Replacements in a nanobody designed against cytidine deaminase

Target, cytidine deaminase from Eisenbacteria bacterium (possibly a single domain): MSIPWSALTRAARDAARRAHAPYSGFHVGAALVDRTGRVFVGANLENVAYPLGVCAERVALADWRARGGAPLIGVVVFTATDRPTPPCGLCRDALLRFAPGAQICLATQRARTGPWTASDFVPSPEVHS

Starting nanobody, numbered sequentially along the chain: QVQLVESGGGLVQAGGSLRLSCAASGATFSILAMTWFRQAPGKEREFVAAVNSSGDYTTYLPSVKGRFTISRDNAKNTVYLQMSSLKPEDTAVYYCGGGLLISDSDADYYEYWGQGTQVTVSS

This is the structural model for those sequences.
């Protein structure tokens, strides 16, 4: 099936409204679609102890795994900001492992960009000394 | 634009069967996932079944699994719900819906809805 980007973006935006971001106010939602058309969503959960926080994309992947979804074909990451935000390194790695070849779009209220695959995102090493 | 019209509802004794039909008009039926939701008086709408556009994936409310079968005929632009072993708790208005995504819980993922057909199961 072709990916219904507008419907998937609405799902990601709706998920972002449920984000828990008391420290940054940075609300992120993710929506995944599998090859059968089934949708899986997540919103970010911030924690003052950073390792205990969870990105929206990984919440959505956990839902997909728990509900036995078919292979993923599409991902939207929605950010309630002016500019789209790429997945962080941990979320990019999870998408490479669990959604290889899935098309990824980044969205805000005003724009949707992409599609890419997870391998298209440039690694972001710490290059500062 | 898609219009959906349900039919086949009625009064039936417990243990009986009904087949609901939902006829779609519009050129986009073949790309839509189709669903049935139901609503009993005083309750929220409840997911019953869905089928994807190709027909190769179906999902059901656990309490109707094994008793209800969703199917589609893309040549006739029609989706069906075959209901058997009906129980009084299946009494509700049944709504046919269509959308580009499948959700087994949230009616808001479906863009198009019919007017509903009443199913009443007497004890």
């Amino acid at each position: 099936m072709s990916i219904p980007w507008s419907a998937l973006t609405r799902a990601a935006r709706d998920a972002a409204r449920r984000a828990h971001a008391p420290y940054s106010g940075f609300h992120v939602g993710a929506a995944l679609v599998d090859r059968t058309g089934r949708v899986f969503v997540g919103a970010n959960l911030e924690n003052v102890a950073y390792p205990l926080g969870v990105c929206a994309e990984r919440v959505a992947l956990a839902d997909w795994r728990a509900r036995g979804g078919a292979p993923l074909i599409g991902v939207v990451v929605f950010t309630a900001t002016d500019r789209p935000t790429p997945p962080c390194g941990l979320c990019r790695d999870a998408l490479l492992r669990f959604a290889p070849g899935a098309q990824i779009c980044l969205a805000t209220q005003r724009a949707r960009t992409g599609p890419w695959t997870a391998s298209d995102f440039v690694p972001s090493p710490e290059v500062h000394s | 634009q898609v219009q959906l019209v349900e039919s086949g509802g009625g009064l039936v004794q417990a243990g009986g069967s009904l087949r609901l039909s939902c006829a779609a008009s519009g050129a986009t039926f073949s790309i839509l996932a189709m669903t049935w939701f139901r609503q009993a008086p005083g309750k929220e709408r409840e997911f019953v079944a869905a089928v994807n556009s190709s027909g190769d994936y179906t999902t059901y409310l656990p309490s109707v699994k094994g008793r209800f079968t969703i199917s589609r005929d893309n040549a006739k632009n029609t989706v069906y719900l075959q209901m058997s072993s009906l129980k009084p708790e299946d009494t509700a208005v049944y709504y046919c819906g269509g959308g580009l995504l499948i959700s087994d819980s949230d009616a808001d993922y479906y863009e198009y809805w019919g007017q509903g057909t009443q199913v009443t199961v007497s004890s």

All structures and binding outcomes here are computed, and none is measured.

(1) The first mutant carries L100Y and S105D in CDR3 of the starting nanobody. Leu100 rests against target Pro4, while Ser105 makes no consistent contact. Predicted binding is improved, and the mutant becomes the working design. Tyr100 still meets target Pro4, and Asp105 has no stable partner. An aromatic face may suit the proline ring better than leucine does, but the gain could come from either replacement.

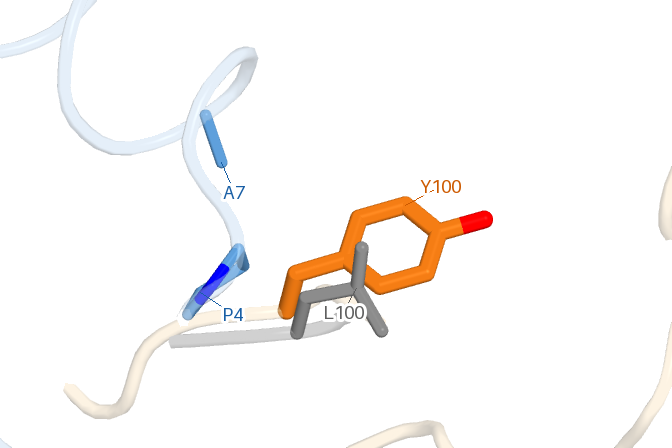
L100Y beside target Pro4 and Ala7, with the old side chain gray, the new one orange and target residues blue. In every panel, a dashed line is a polar contact in that particular model; some don't hold up in repeat predictions, and the text doesn't count them.

(2) Y57V in CDR2 is paired with L101Y in CDR3. Tyr57 lies against target Thr36 and Arg38, and Leu101 sits among target Pro4, Ala7, Leu8, Val33 and Val39. The mutant ranks far lower than the working design and is set aside. It cannot be placed reliably on the target, so its contacts are unknown. Tyrosine may be too large and polar for the hydrophobic patch around Leu101, and valine too short to stand in for Tyr57.

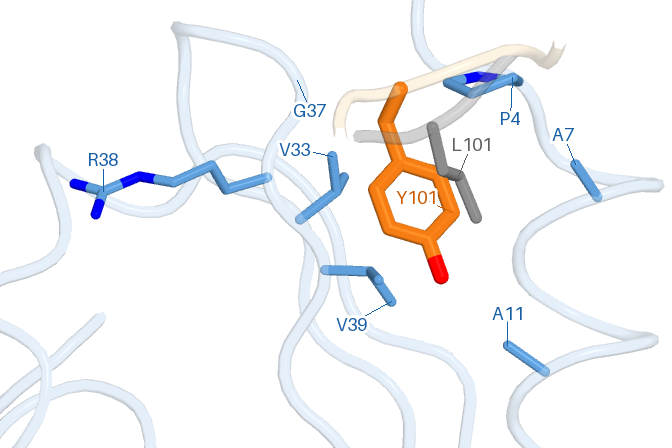
L101Y overlaid on the working design's pose, with target Pro4, Ala7, Val33 and Val39 among the residues drawn.

(3) Y57W and L101F enlarge the same two side chains, the tyrosine beside target Thr36 and Arg38 and the leucine in the hydrophobic patch. Predicted affinity falls sharply, and neither replacement is kept. Again no dependable binding arrangement emerges. Phenylalanine preserves the nonpolar character at 101, so any harm there probably concerns shape, although Trp57 could also be responsible.

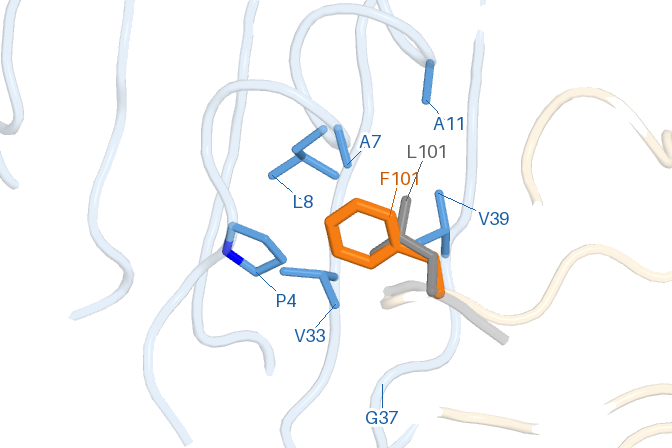
L101F amid target Pro4, Ala7, Leu8, Val33 and Val39.

(4) Y100T and D104E alter CDR3, where Tyr100 touches target Pro4 and Asp104 forms a salt bridge with target Arg67. This mutant is predicted to bind more weakly, so the working design stands. Thr100 retains the proline contact, and the longer Glu104 pairs with both target Arg38 and Arg67. The added salt bridge brings no net benefit, perhaps because threonine covers less of the proline or because glutamate is more flexible and costlier to hold in place.

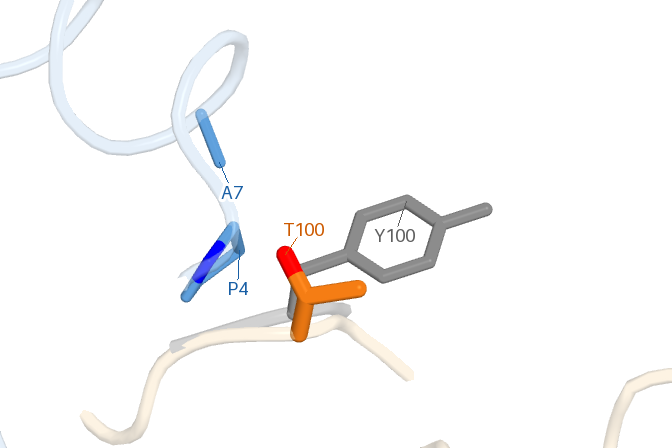
Y100T next to target Pro4 and Ala7.

(5) I31D in CDR1 accompanies D106N in CDR3. Neither Ile31 nor Asp106 has a persistent contact with the target. Predicted affinity rises, and both replacements join L100Y and S105D in the working design. The new residues also lack regular contacts, but binder Asp105 now forms a salt bridge with target Arg67. Removing the adjacent negative charge at 106 may help Asp105 settle toward the arginine, though an indirect effect of Asp31 cannot be excluded.

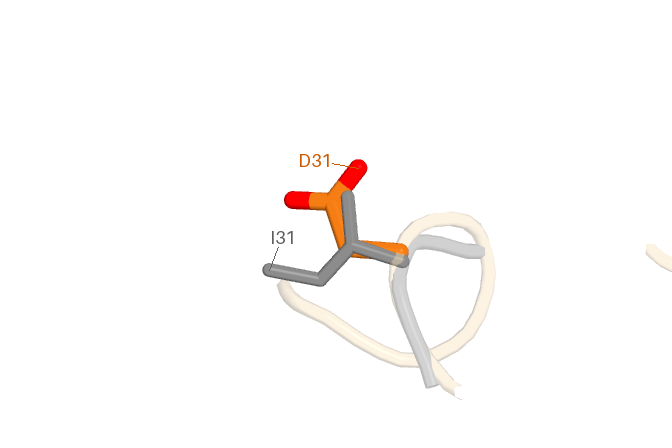
I31D, with no target residue near enough to be drawn.

(6) L101Q and D105Q put glutamine in place of the leucine in the target's hydrophobic patch and the aspartate paired with target Arg67. The result is a large predicted loss, and the mutant is dropped. Its position on the target is uncertain. A polar amide would probably be poorly accommodated among nonpolar side chains, and a neutral residue at 105 cannot form a salt bridge.

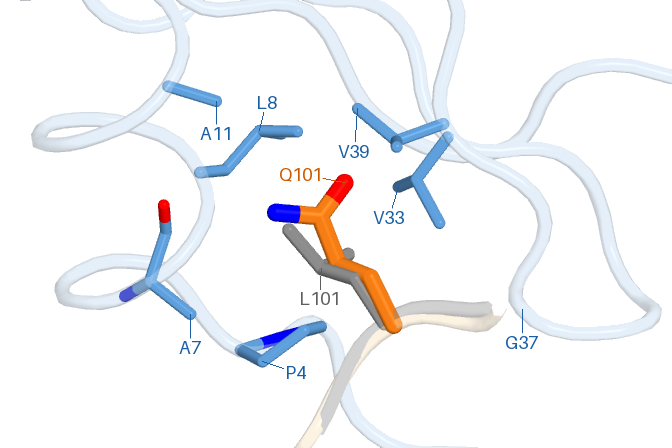
L101Q overlaid on the working design's pose, near target Pro4, Ala7, Leu8, Val33 and Val39.

(7) L101Y is combined with Y109N, also in CDR3. Leu101 occupies the hydrophobic patch, and Tyr109 covers the neighboring target residues Ala11 and Val39. Predicted binding is greatly reduced, leaving the working design as it is. No trustworthy model of the complex results. Both mutants containing Tyr101 behave this way, which suggests a poor fit there, but the small, polar Asn109 may also give up useful nonpolar contact.

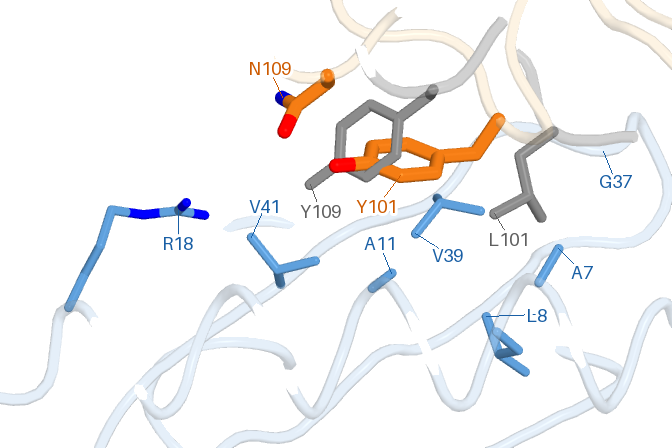
L101Y and Y109N with target Ala7, Leu8, Ala11, Val39 and Val41.

(8) Y100M and D105E replace the ring on target Pro4 and the aspartate that pairs with target Arg67. The mutant ranks lower and is not carried forward. Met100 stays against the proline, whereas Glu105 finds no lasting partner. Negative charge alone thus seems insufficient for this salt bridge, which may depend on aspartate's shorter reach. Loss of the ring at 100 may contribute too.

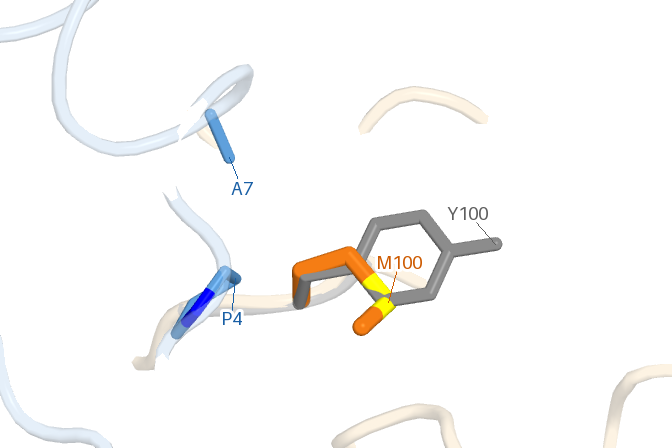
Y100M alongside target Pro4 and Ala7.

(9) Y100I and D105W again change the binder's partners for target Pro4 and Arg67, respectively. Predicted affinity falls steeply, and the working design is retained. Ile100 contacts the proline, Trp105 only grazes the arginine, and binder Asp104 gains a salt bridge with target Arg38. That new pairing apparently cannot offset the exchange of a charge for a bulky ring at 105, the branched side chain at 100, or both.

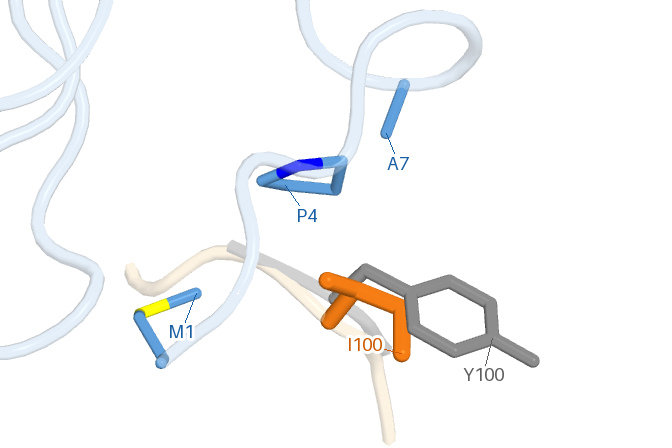
Y100I with target Met1, Pro4 and Ala7.

(10) Y100L restores the starting residue opposite target Pro4, while Y109L replaces the tyrosine over target Ala11 and Val39. Predicted binding is reduced, so both tyrosines stay. The leucines touch the same target residues as before, but the salt bridge from binder Asp105 to target Arg67 disappears. The broader aromatic side chains may cover the surface better or help hold CDR3 in a shape that supports that bridge.

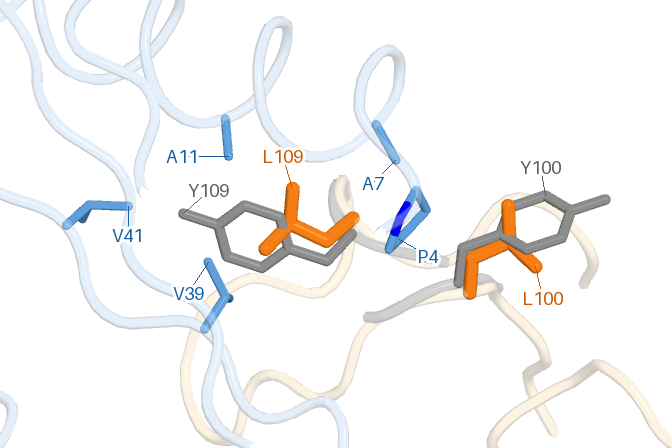
Y109L and Y100L with target Pro4, Ala7, Ala11, Val39 and Val41.

(11) Y100K and D105G replace the tyrosine against target Pro4 and the aspartate linked to target Arg67. A predicted loss follows, and neither is adopted. Lys100 still lies against the proline, presumably through its hydrocarbon stem, while Gly105 has no sustained contact. The missing salt bridge is a plausible cause, and the more positive loop may be less suited to a site bordered by arginines.

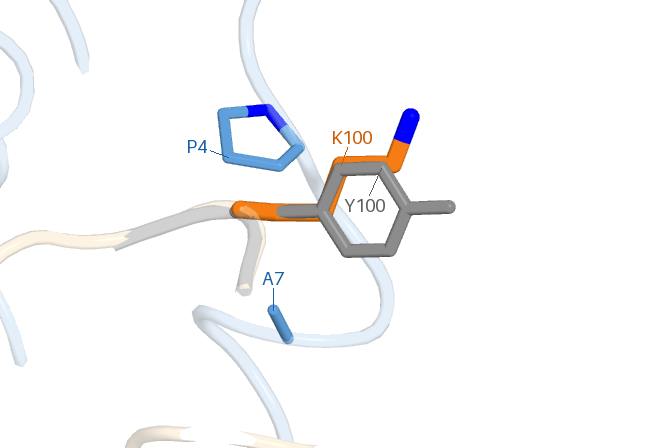
Y100K near target Pro4 and Ala7.

(12) Y57W is paired with I102Q in CDR3. Tyr57 touches target Thr36 and Arg38 and hydrogen-bonds to the latter. Ile102 rests against target Gly37 and Arg38, and its backbone hydrogen-bonds to the backbone of target Gly37 and Val39. The mutant is predicted to bind much more weakly and is discarded. Trp57 contacts only target Thr36. Gln102 keeps the backbone bonds and the arginine contact but no longer packs against the glycine. Since the backbone pairing survives, the lost side-chain interactions are the likelier explanation.

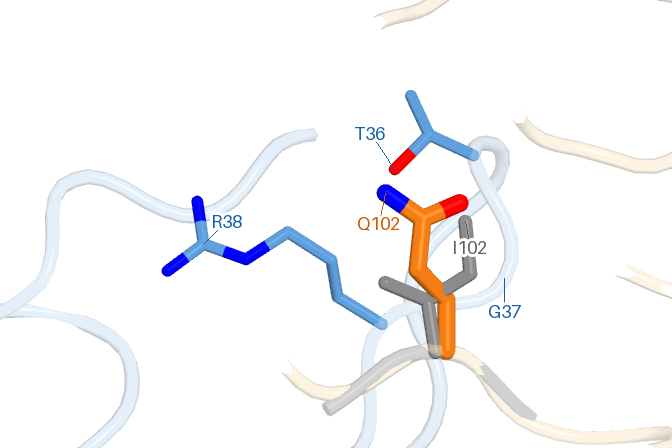
I102Q beside target Thr36, Gly37 and Arg38.

(13) Y57N and I102Y change the same pair, which together engage the target from Thr36 to Val39. This mutant ranks far below the working design, which is kept. Asn57 reaches only target Thr36. Tyr102 spreads over target Thr36, Gly37 and Arg38 but loses the backbone bond to Val39, and binder Leu101 loses contact with target Pro4 and Val33. The larger ring may displace CDR3 and partly unseat the leucine, adding to any cost at 57.

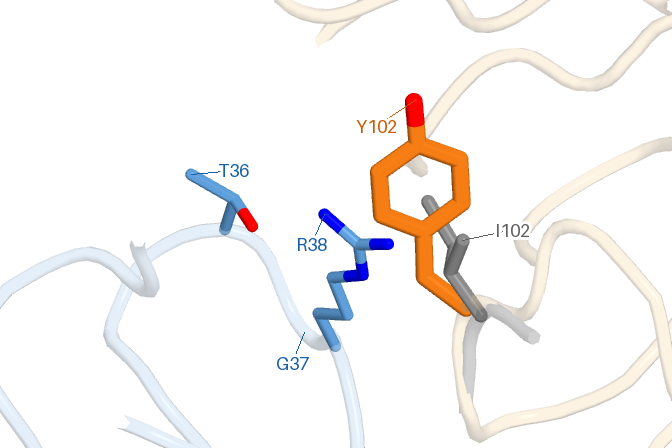
I102Y with target Thr36, Gly37 and Arg38.

(14) N52I in CDR2 comes with D105E. Asn52 hydrogen-bonds to the backbone of target Thr36, and Asp105 pairs with target Arg67. Predicted binding is strongly reduced, and the mutant is not kept. The modelling gives no reliable placement. Isoleucine's side chain cannot make the hydrogen bond, and the milder loss in mutant 8, which also carries D105E, points toward position 52 without isolating it.

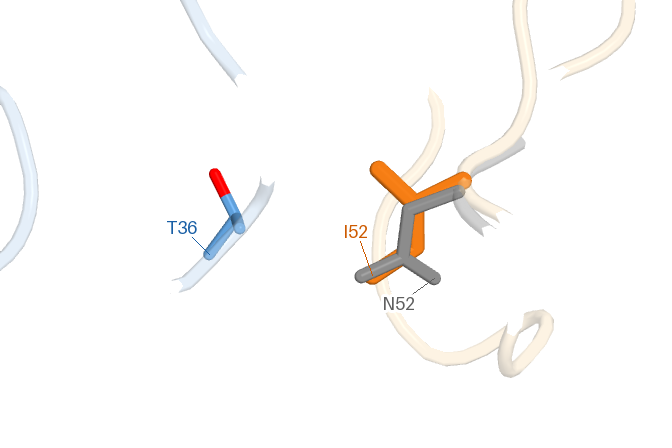
N52I next to target Thr36.

(15) D104A and Y109W replace the other aspartate paired with target Arg67 and the tyrosine on target Ala11 and Val39. The predicted loss is large, so the working design stands. Ala104 makes no stable contact, Trp109 keeps the tyrosine's partners, and binder Ile102 loses its backbone bond to target Val39. Removing the salt bridge or making room for the larger ring may pull CDR3 away from the target strand.

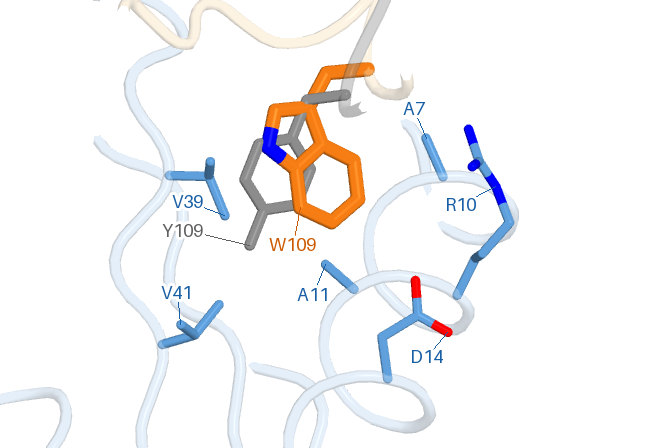
Y109W among target Ala7, Arg10, Ala11, Asp14, Val39 and Val41.

(16) Y57L and Y100F replace two tyrosines, the first touching target Thr36 and hydrogen-bonded to target Arg38, the second lying on target Pro4. Predicted affinity falls a long way, and both are left out of the working design. Leu57 and Phe100 preserve the packing, but the hydrogen bond is gone, as is the bridge from binder Asp105 to target Arg67. Packing alone may be inadequate at 57, although the hydroxyl removed at 100 could also matter.

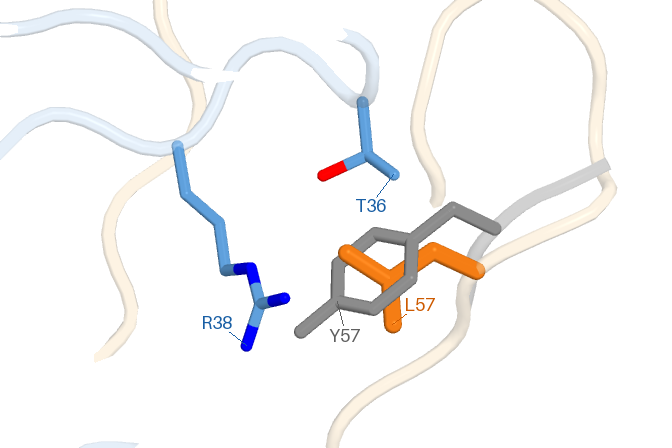
Y57L beside target Thr36 and Arg38.

(17) N52D and Y57N both fall in CDR2, where Asn52 bonds to the backbone of target Thr36 and Tyr57 engages target Thr36 and Arg38. The mutant ranks much lower and is set aside. Asp52 merely brushes the threonine, while Asn57 touches it but loses the arginine. Unlike asparagine, a charged aspartate side chain cannot donate a hydrogen bond, which may explain why the similar shape does not preserve the interaction.

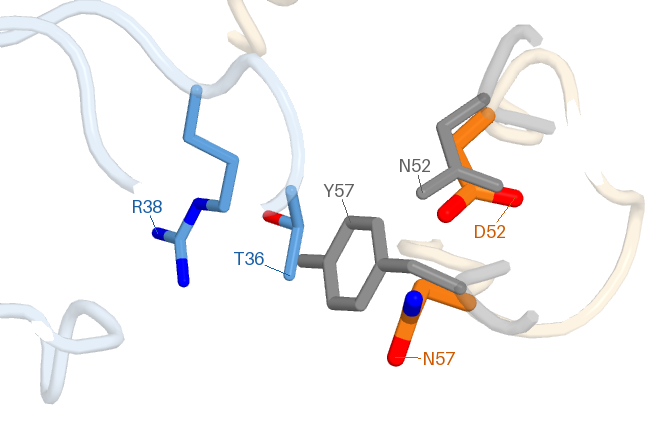
Y57N and N52D with target Thr36 and Arg38.

(18) N52K and Y57T lengthen the residue bonded to target Thr36 and shorten the one bonded to target Arg38. Much weaker binding is predicted, and the working design is retained. With no well-defined complex, new contacts cannot be assigned. Lysine may be too long for the backbone bond or repelled by nearby target arginines, and threonine probably lacks tyrosine's reach.

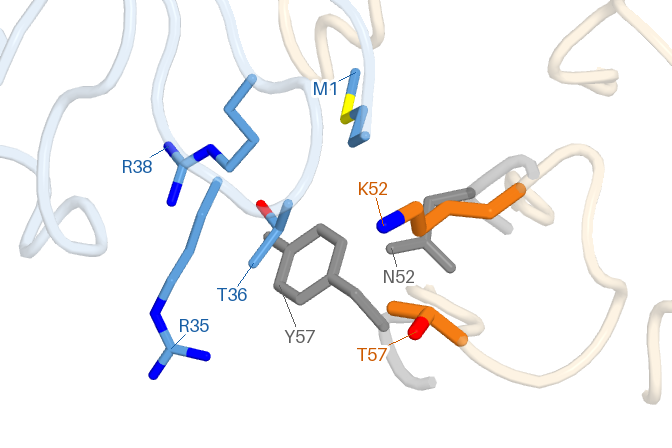
N52K and Y57T with target Met1, Arg35, Thr36 and Arg38.

The best design overall is mutant 5, carrying I31D, L100Y, S105D and D106N. It ranks far higher than the starting nanobody, and its interface is predicted with moderate confidence.

Final sequence: QVQLVESGGGLVQAGGSLRLSCAASGATFSDLAMTWFRQAPGKEREFVAAVNSSGDYTTYLPSVKGRFTISRDNAKNTVYLQMSSLKPEDTAVYYCGGGYLISDDNADYYEYWGQGTQVTVSS

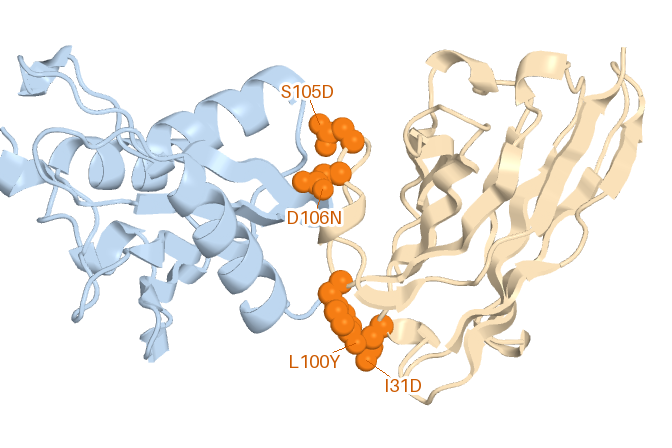
The final complex, with the target pale blue, the binder pale orange and the side chains that differ from the start as orange spheres.

Because replacements come in pairs, the preference at each position is an inference. At the center of the interface, the predictions favor a medium-sized aliphatic side chain, Leu101, in the patch formed by target Pro4, Ala7, Leu8, Val33 and Val39. Beside it they favor Ile102, whose backbone pairs with target Gly37 and Val39. Tyrosines are preferred on the flanks, at 100 against target Pro4 and at 109 against target Ala11 and Val39.

Around this core, the predictions favor polar groups of particular length. In CDR2, Asn52 hydrogen-bonds to the backbone of target Thr36, and Tyr57 offers both a ring and a hydrogen bond to target Arg38. In CDR3, the short acidic side chains of Asp104 and Asp105 pair with target Arg67. Binder Glu111 also pairs with target Arg10, though no mutant tests it. Asp31 and Asn106 are retained without any consistent contact of their own.

The predictions disfavor aromatic or polar residues at 101 and 102, replacement of Asn52 or the interface tyrosines, and lengthening or neutralizing the aspartates at 104 and 105. An extra salt bridge to target Arg38 does not rescue predicted binding in either mutant that gains one.